Client: The target is a GntR family transcriptional regulator, possibly just one domain of it: MLVQIDPSSTVPLFEQVAASLRRSLADGRPAAGQQLPPARELAAALEINVHTVLRAYALLRDEGLIDLRRRRGAVVIGGAPSRARLAELAEDLVREAKRAGVGLDELTGVLKEKYS

My starting binder is an antibody Fv, with heavy (HC) and light (LC) chains each numbered sequentially: VH: QVQLQQSGADLVRPGASVKLSCTASGFTISTDLMHWVKQRPEQGLEWIGRINPKRGSAKYAPKFQDKATLTADTSSNTAYLQLSSLTSEDTAVYYCGRLDEDDSWGQGTTLTVSS VL: DIVMTQSQKLMSTSVGDRVSITCKASQIVYNIVAWYQQKPGQSPKPLIYLASDRYTGVPDRFTGSGSGTDFTLTINNVQSDDLADYFCLQAYSDVNTFGAGTKLELK

The two are predicted to dock like this:
Amino acid sequence: MLVQIDPSSTVPLFEQVAASLRRSLADGRPAAGQQLPPARELAAALEINVHTVLRAYALLRDEGLIDLRRRRGAVVIGGAPSRARLAELAEDLVREAKRAGVGLDELTGVLKEKYS
Amino acid sequence: QVQLQQSGADLVRPGASVKLSCTASGFTISTDLMHWVKQRPEQGLEWIGRINPKRGSAKYAPKFQDKATLTADTSSNTAYLQLSSLTSEDTAVYYCGRLDEDDSWGQGTTLTVSS
Amino acid sequence: DIVMTQSQKLMSTSVGDRVSITCKASQIVYNIVAWYQQKPGQSPKPLIYLASDRYTGVPDRFTGSGSGTDFTLTINNVQSDDLADYFCLQAYSDVNTFGAGTKLELK
């Protein structure tokens, strides 16, 4: 599993770590039931604060992609690839909506209509 | 069980250098970043810096850039803090620790700088 | 460097009280703030990380809150064992910084 960060970016490091991990989870790497590295190991490999990695892991937990266990790290939960892929598709949708000048209320309406 | 054992108290003269040690058991320091913290008597905590023992790379708070040198020896599972050009301002307790989900700290090393 | 300001240097309380210890960052640190407890002659002990998450073994009467620049550690139903110094730490920057600390003592 490869995590890439750019310290010169204006994007906070924890968001960059989360995005990189989310992308790997969308690809099924690691698979459900497997573990992400312990936060301290990933932080050492990336040369960043462990709290930055913990923040990224907390985001993935809140998104329903991993289960955080005491001292055993993060376990990928069932359905993580589908949920991570959905999150990526939503980002693409939002980007295209902004490019087309479609506001949030209009976009929400489109989604409600299509979901029904 | 995770433990960090620090070297014993030291009494040194102004102008000297000292090297404090922090030996880990229950984990291998090459998988962690190791941090150092200073606390002067009856005062707060100051972050000195951290070392990546595997790479030998360190980051320092600006205040300590010219005072402290962090090193590590993975074969002895030991991190080191070297302090140079000692003054009375360096009299303090020095802690080593790792910062993760189950944080752990050494017992501290008391350094006294006195003529 | 990011300055962490704990404006309350000393707080007096009674057993059973609710106390709140504040910490303000000089710039946005999101929620990447930790709280430590230190009793005389002991090493610092972690309480809270990511502003509100308790470390294992920390009683739930300790709660953390805040995001951005303003952070609070709240101790409900203070016990005599809670009388200690409390420090916030920001770990958002490559250079970590502690607050100066807040001493909690018994009236």

Where does it sit?

Consultant: Mainly on the target's stretch from R40 to R55, helices joined by a loop carrying E47 and N49, and also on P12 and F14. Every structure here, and every verdict on binding, is computed rather than measured.

Client: Take each step against the best design so far. Does LC N96D raise binding?

Consultant: No, it is predicted to lower it sharply. LC N96 hydrogen-bonds to target N49, and with aspartate no reliable pose emerges. The spot may need a neutral amide, which can donate a hydrogen bond.

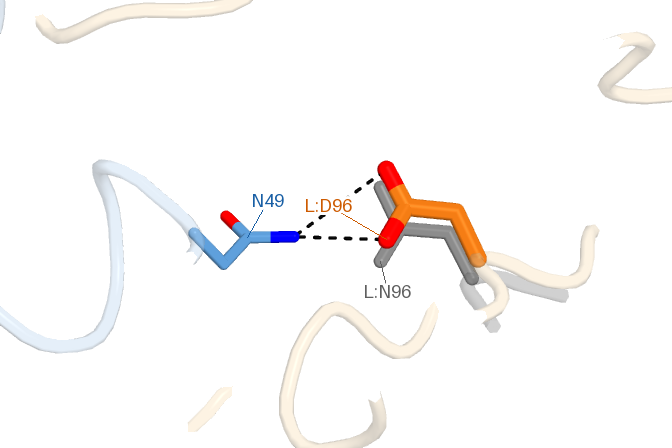
LC N96D beside target N49, with the old side chain gray, the new one orange and the target blue. Only one of the repeated predictions is pictured each time, with dashes for its possible hydrogen bonds; the text goes by what most predictions agree on, which may be fewer bonds.

Client: Which way do HC T31W and D32F push binding?

Consultant: Downward, in the prediction. Tryptophan only grazes target R40, E41 and A44, as threonine does. Phenylalanine still rests against R40 but loses aspartate's salt bridge, so the added bulk seems to buy little.

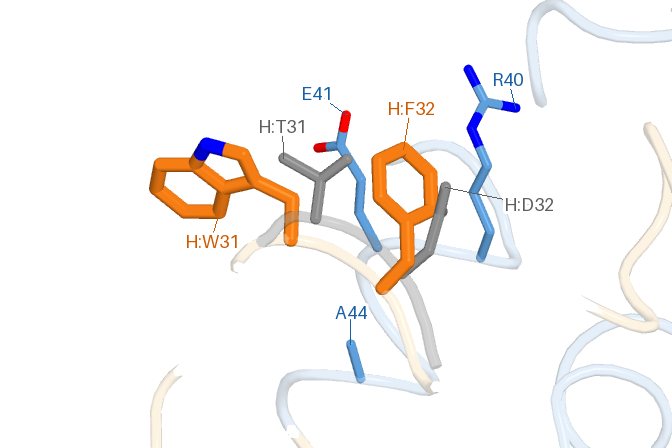
HC T31W and D32F with target R40, E41 and A44.

Client: Are HC D102S and LC T56A favourable or unfavourable?

Consultant: Neither; they look neutral in the model. Both old residues merely brush target R70, and neither replacement makes lasting contact. LC Y55 gains a hydrogen bond to target H51, but the edits are not kept.

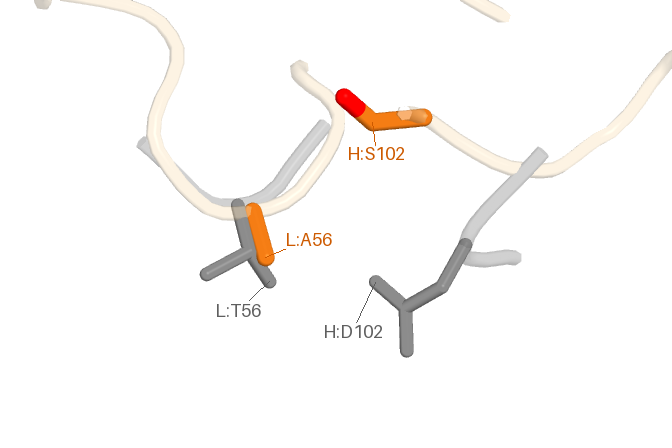
HC D102S and LC T56A, with the old binder laid onto the new pose and no target residue close enough to draw.

Client: Is the binder worse after HC L33R, HC D102N and LC Y30I?

Consultant: Yes, it is predicted to bind far worse. HC L33 lies against target A44, LC Y30 covers P12 and F14, and HC D102 is peripheral. The variant has no trustworthy pose. Arginine may suit the nonpolar A44 contact poorly, but no edit can be singled out.

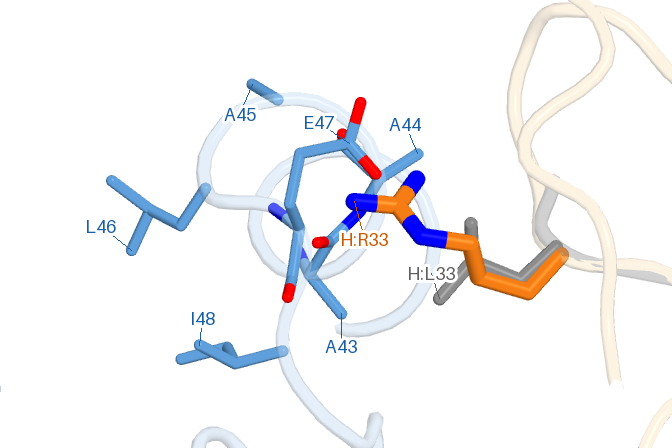
HC L33R near target A44, E47 and I48, with the variant laid onto the earlier design's pose.

Client: Do HC D100G, LC Y30W and LC I32R raise binding?

Consultant: No, predicted binding falls steeply, and the pose becomes uncertain. HC D100 sits against target R40 and V50, LC Y30 against P12 and F14, and LC I32 against F14, H51 and R55. Glycine removes a side chain, tryptophan adds bulk, and arginine brings positive charge near R55; any could contribute.

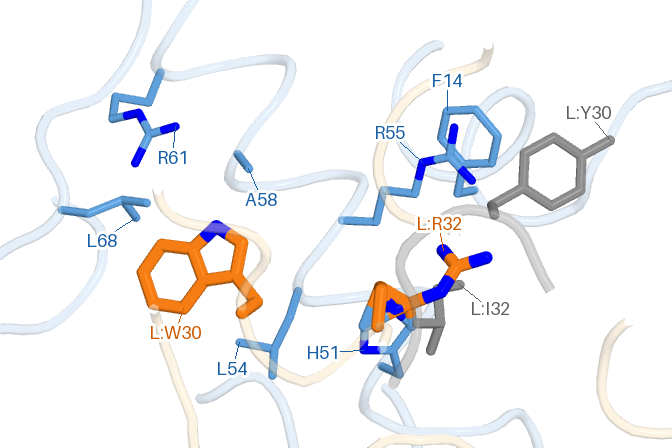
LC Y30W and I32R among target F14, H51, L54 and R55.

Client: In which direction does HC L99F move binding?

Consultant: Upward, by prediction. Leucine in this CDR-H3 position hardly reaches target V50 and H51, whereas phenylalanine packs against H51, and HC R98 now leans on target R40. The broad ring probably fills space beside the histidine. This becomes the best design so far.

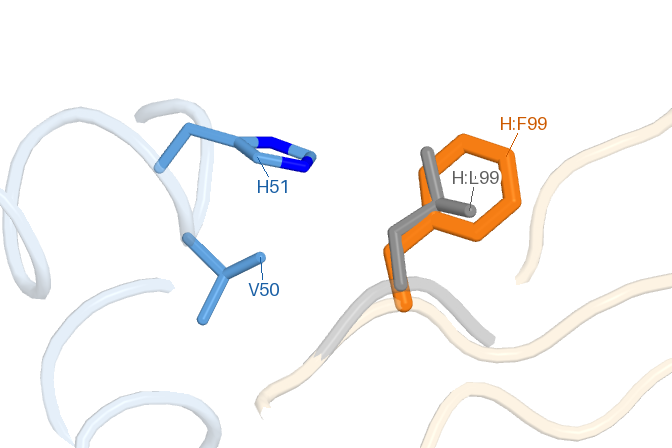
HC L99F with target V50 and H51.

Client: Are LC Y30I, N31S and S93D favourable?

Consultant: Strongly unfavourable, the model says. Isoleucine still meets target P12 and F14, and aspartate keeps the backbone hydrogen bond to N49. Serine, however, loses asparagine's hydrogen bond and packing with R55. That is the clearest loss, though it isn't isolated.

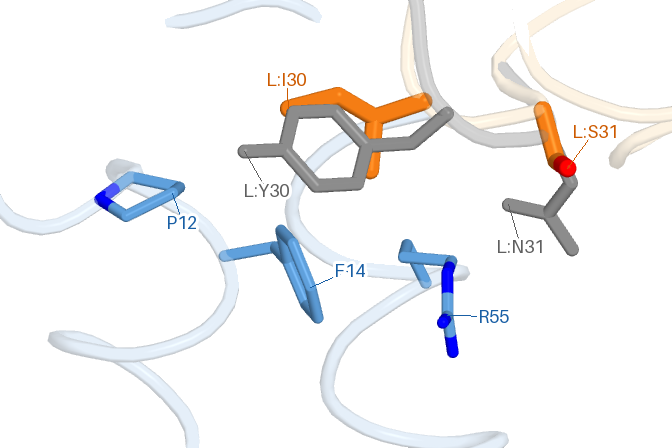
LC Y30I and N31S with target P12, F14 and R55.

Client: Is it a worse binder with HC R55S, LC L50M and LC Y92F?

Consultant: Yes, it is expected to bind worse. Serine trades HC R55's salt bridge with target E47 for a hydrogen bond, and HC S57 loses its own bond to E47. Methionine adds target A58 to leucine's contacts with L54 and R55, while position 92 stays marginal. The weakened hold on E47 plausibly outweighs the extra packing.

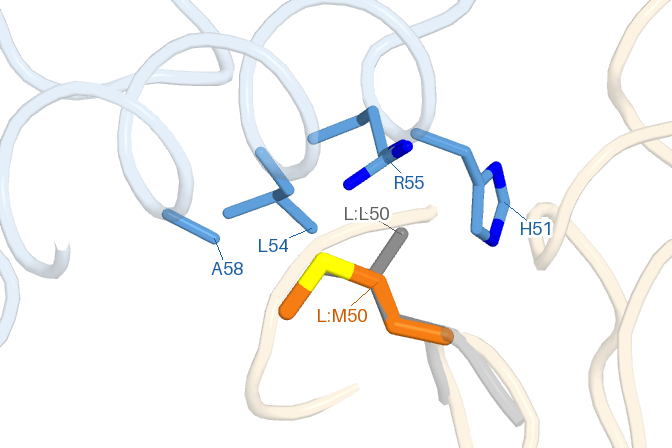
LC L50M with target H51, L54, R55 and A58.

Client: Do LC Y30R and N31I raise binding?

Consultant: No, they lower it in the prediction. Arginine keeps tyrosine's contact with target F14 but loses P12. Isoleucine touches target R55 yet cannot hydrogen-bond to it as asparagine does.

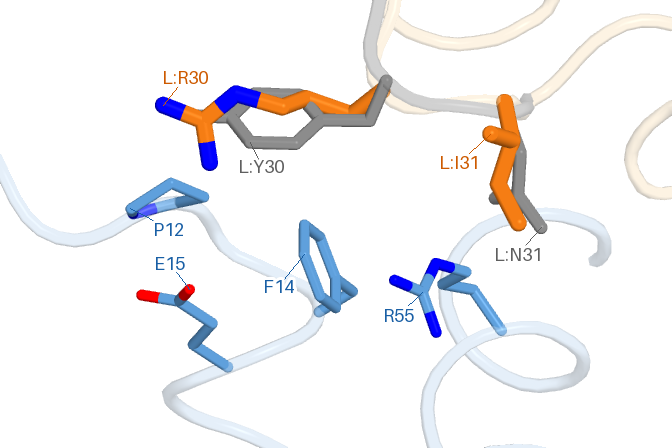
LC Y30R and N31I with target P12, F14 and R55.

Client: Where do HC R50E, HC S57A and LC Y55W send binding?

Consultant: Far downward, as computed, with no dependable pose. HC R50 forms a salt bridge with target E47, and HC S57 hydrogen-bonds to it; LC Y55 only skims H51. Putting an acid opposite E47 while removing a hydroxyl partner is a likely cause.

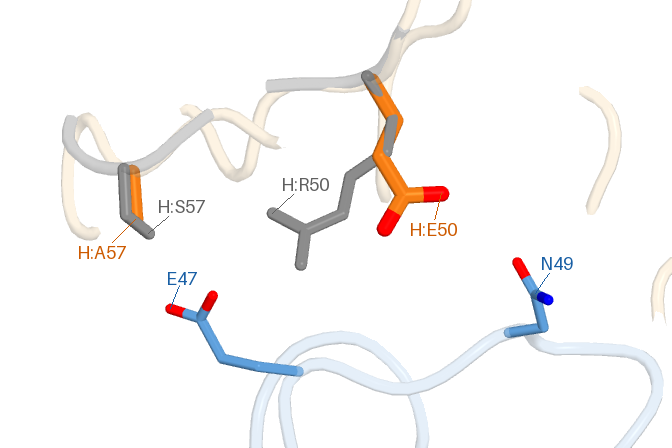
HC R50E and S57A near target E47 and N49, with the variant laid onto the earlier design's pose.

Client: Favourable or unfavourable: HC D100Q, LC Y30M and LC A91Q?

Consultant: Very unfavourable in the model, which cannot place the binder confidently. Beforehand, HC D100 lightly touches target R40, V50 and L54, and LC Y30 covers P12 and F14. LC A91 nestles against H51, its backbone bonded to N49, so glutamine may be too large there.

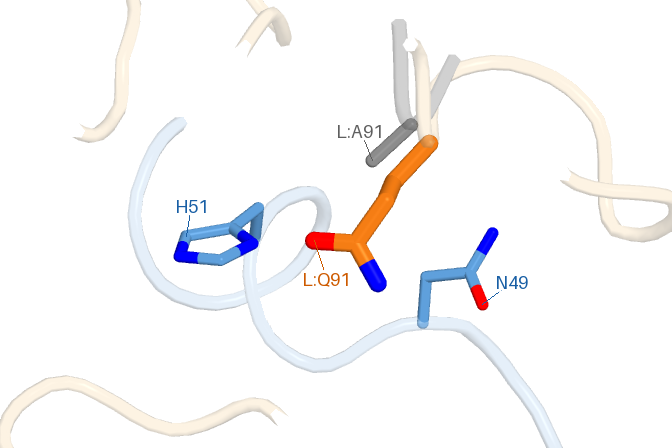
LC A91Q with target N49 and H51.

Client: Is the binder worse after LC I32D?

Consultant: Yes, predicted binding is much worse. Isoleucine packs against target H51 and R55; aspartate scarcely touches them, and HC F99 loses its H51 contact too. Despite the nearby arginine, this position appears to need hydrophobic packing more than charge.

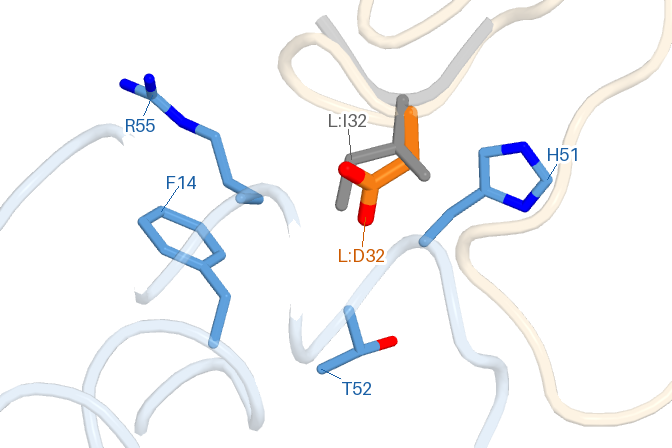
LC I32D with target F14, H51, T52 and R55.

Client: Does HC L33Y raise binding?

Consultant: No, it is predicted to lower it. Leucine rests on target A44; tyrosine also reaches A43, E47 and I48, hydrogen-bonding to the A43 and I48 backbones. But HC R50 exchanges its E47 salt bridge for a hydrogen bond to N49, and HC F99 slips off H51. The larger ring seems to displace more valuable contacts.

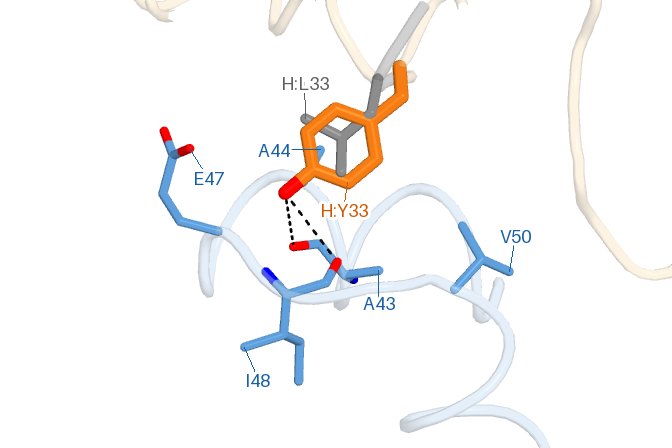
HC L33Y with target A43, A44, E47 and I48.

Client: Which way do HC D32S and LC N31D push binding?

Consultant: Upward, according to the model. Serine gives up the salt bridge with target R40, only brushing R40 and A44. LC D31 keeps its packing on target R55 and turns a hydrogen bond into a salt bridge. That pairing may drive the gain, though the edits come together. Both carry forward.

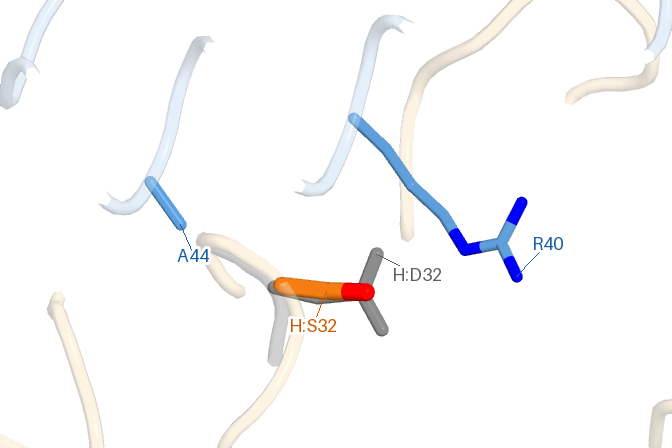
HC D32S with target R40 and A44.

Client: Are HC N52Q, LC Y55T and LC D94L favourable?

Consultant: Favourable, as predicted, and all three are kept. Glutamine loses a hydrogen bond to target E47, keeps the one to A44's backbone, and packs on both residues. LC position 55 shifts from skimming H51 to skimming R70. LC D94 hardly touches N49, whereas leucine settles against hydrophobic L13 and I48. Target R70 also gains a salt bridge with HC D102, packing with LC Y49 and a hydrogen bond to LC R54's backbone. The credit cannot be divided.

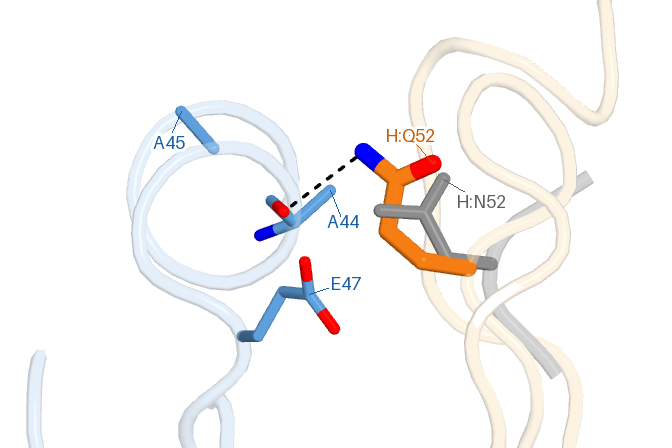
HC N52Q with target A44, A45 and E47.

Client: Which design is best overall?

Consultant: The one carrying HC D32S, N52Q and L99F with LC N31D, Y55T and D94L. It has a confident modelled interface and is predicted to bind far better than the start: VH: QVQLQQSGADLVRPGASVKLSCTASGFTISTSLMHWVKQRPEQGLEWIGRIQPKRGSAKYAPKFQDKATLTADTSSNTAYLQLSSLTSEDTAVYYCGRFDEDDSWGQGTTLTVSS VL: DIVMTQSQKLMSTSVGDRVSITCKASQIVYDIVAWYQQKPGQSPKPLIYLASDRTTGVPDRFTGSGSGTDFTLTINNVQSDDLADYFCLQAYSLVNTFGAGTKLELK

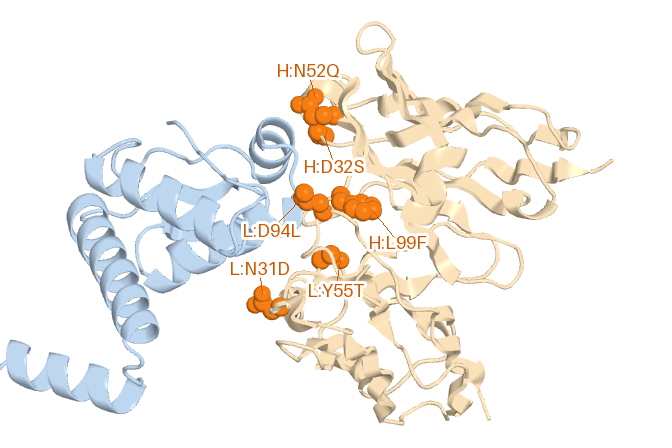
The whole final complex, target pale blue and binder pale orange, with side chains that differ from the start as orange spheres.

Client: So what does this target want from a binder?

Consultant: The predictions favour complementary charges around a snugly packed centre. Target E47 wants arginines at HC 50 and 55, supported by HC S57. The target's arginines suit acids: LC D31 for R55, HC D100 for R40, and HC D102 for R70 and R71. Target N49 suits a neutral amide at LC 96 and backbone bonds from LC 91 and 93.

For packing, they favour an aromatic at HC 99 and hydrophobic LC I32 against target H51, and leucine at HC 33 against A44. The best design also has LC Y30 over P12 and F14, and LC L94 on L13 and I48, though neither is tested alone.

Avoid acids at LC 32 and 96, tyrosine at HC 33, and probably anything that strips E47 of its partners. Extra contacts can still lower predicted binding when they disturb those already there.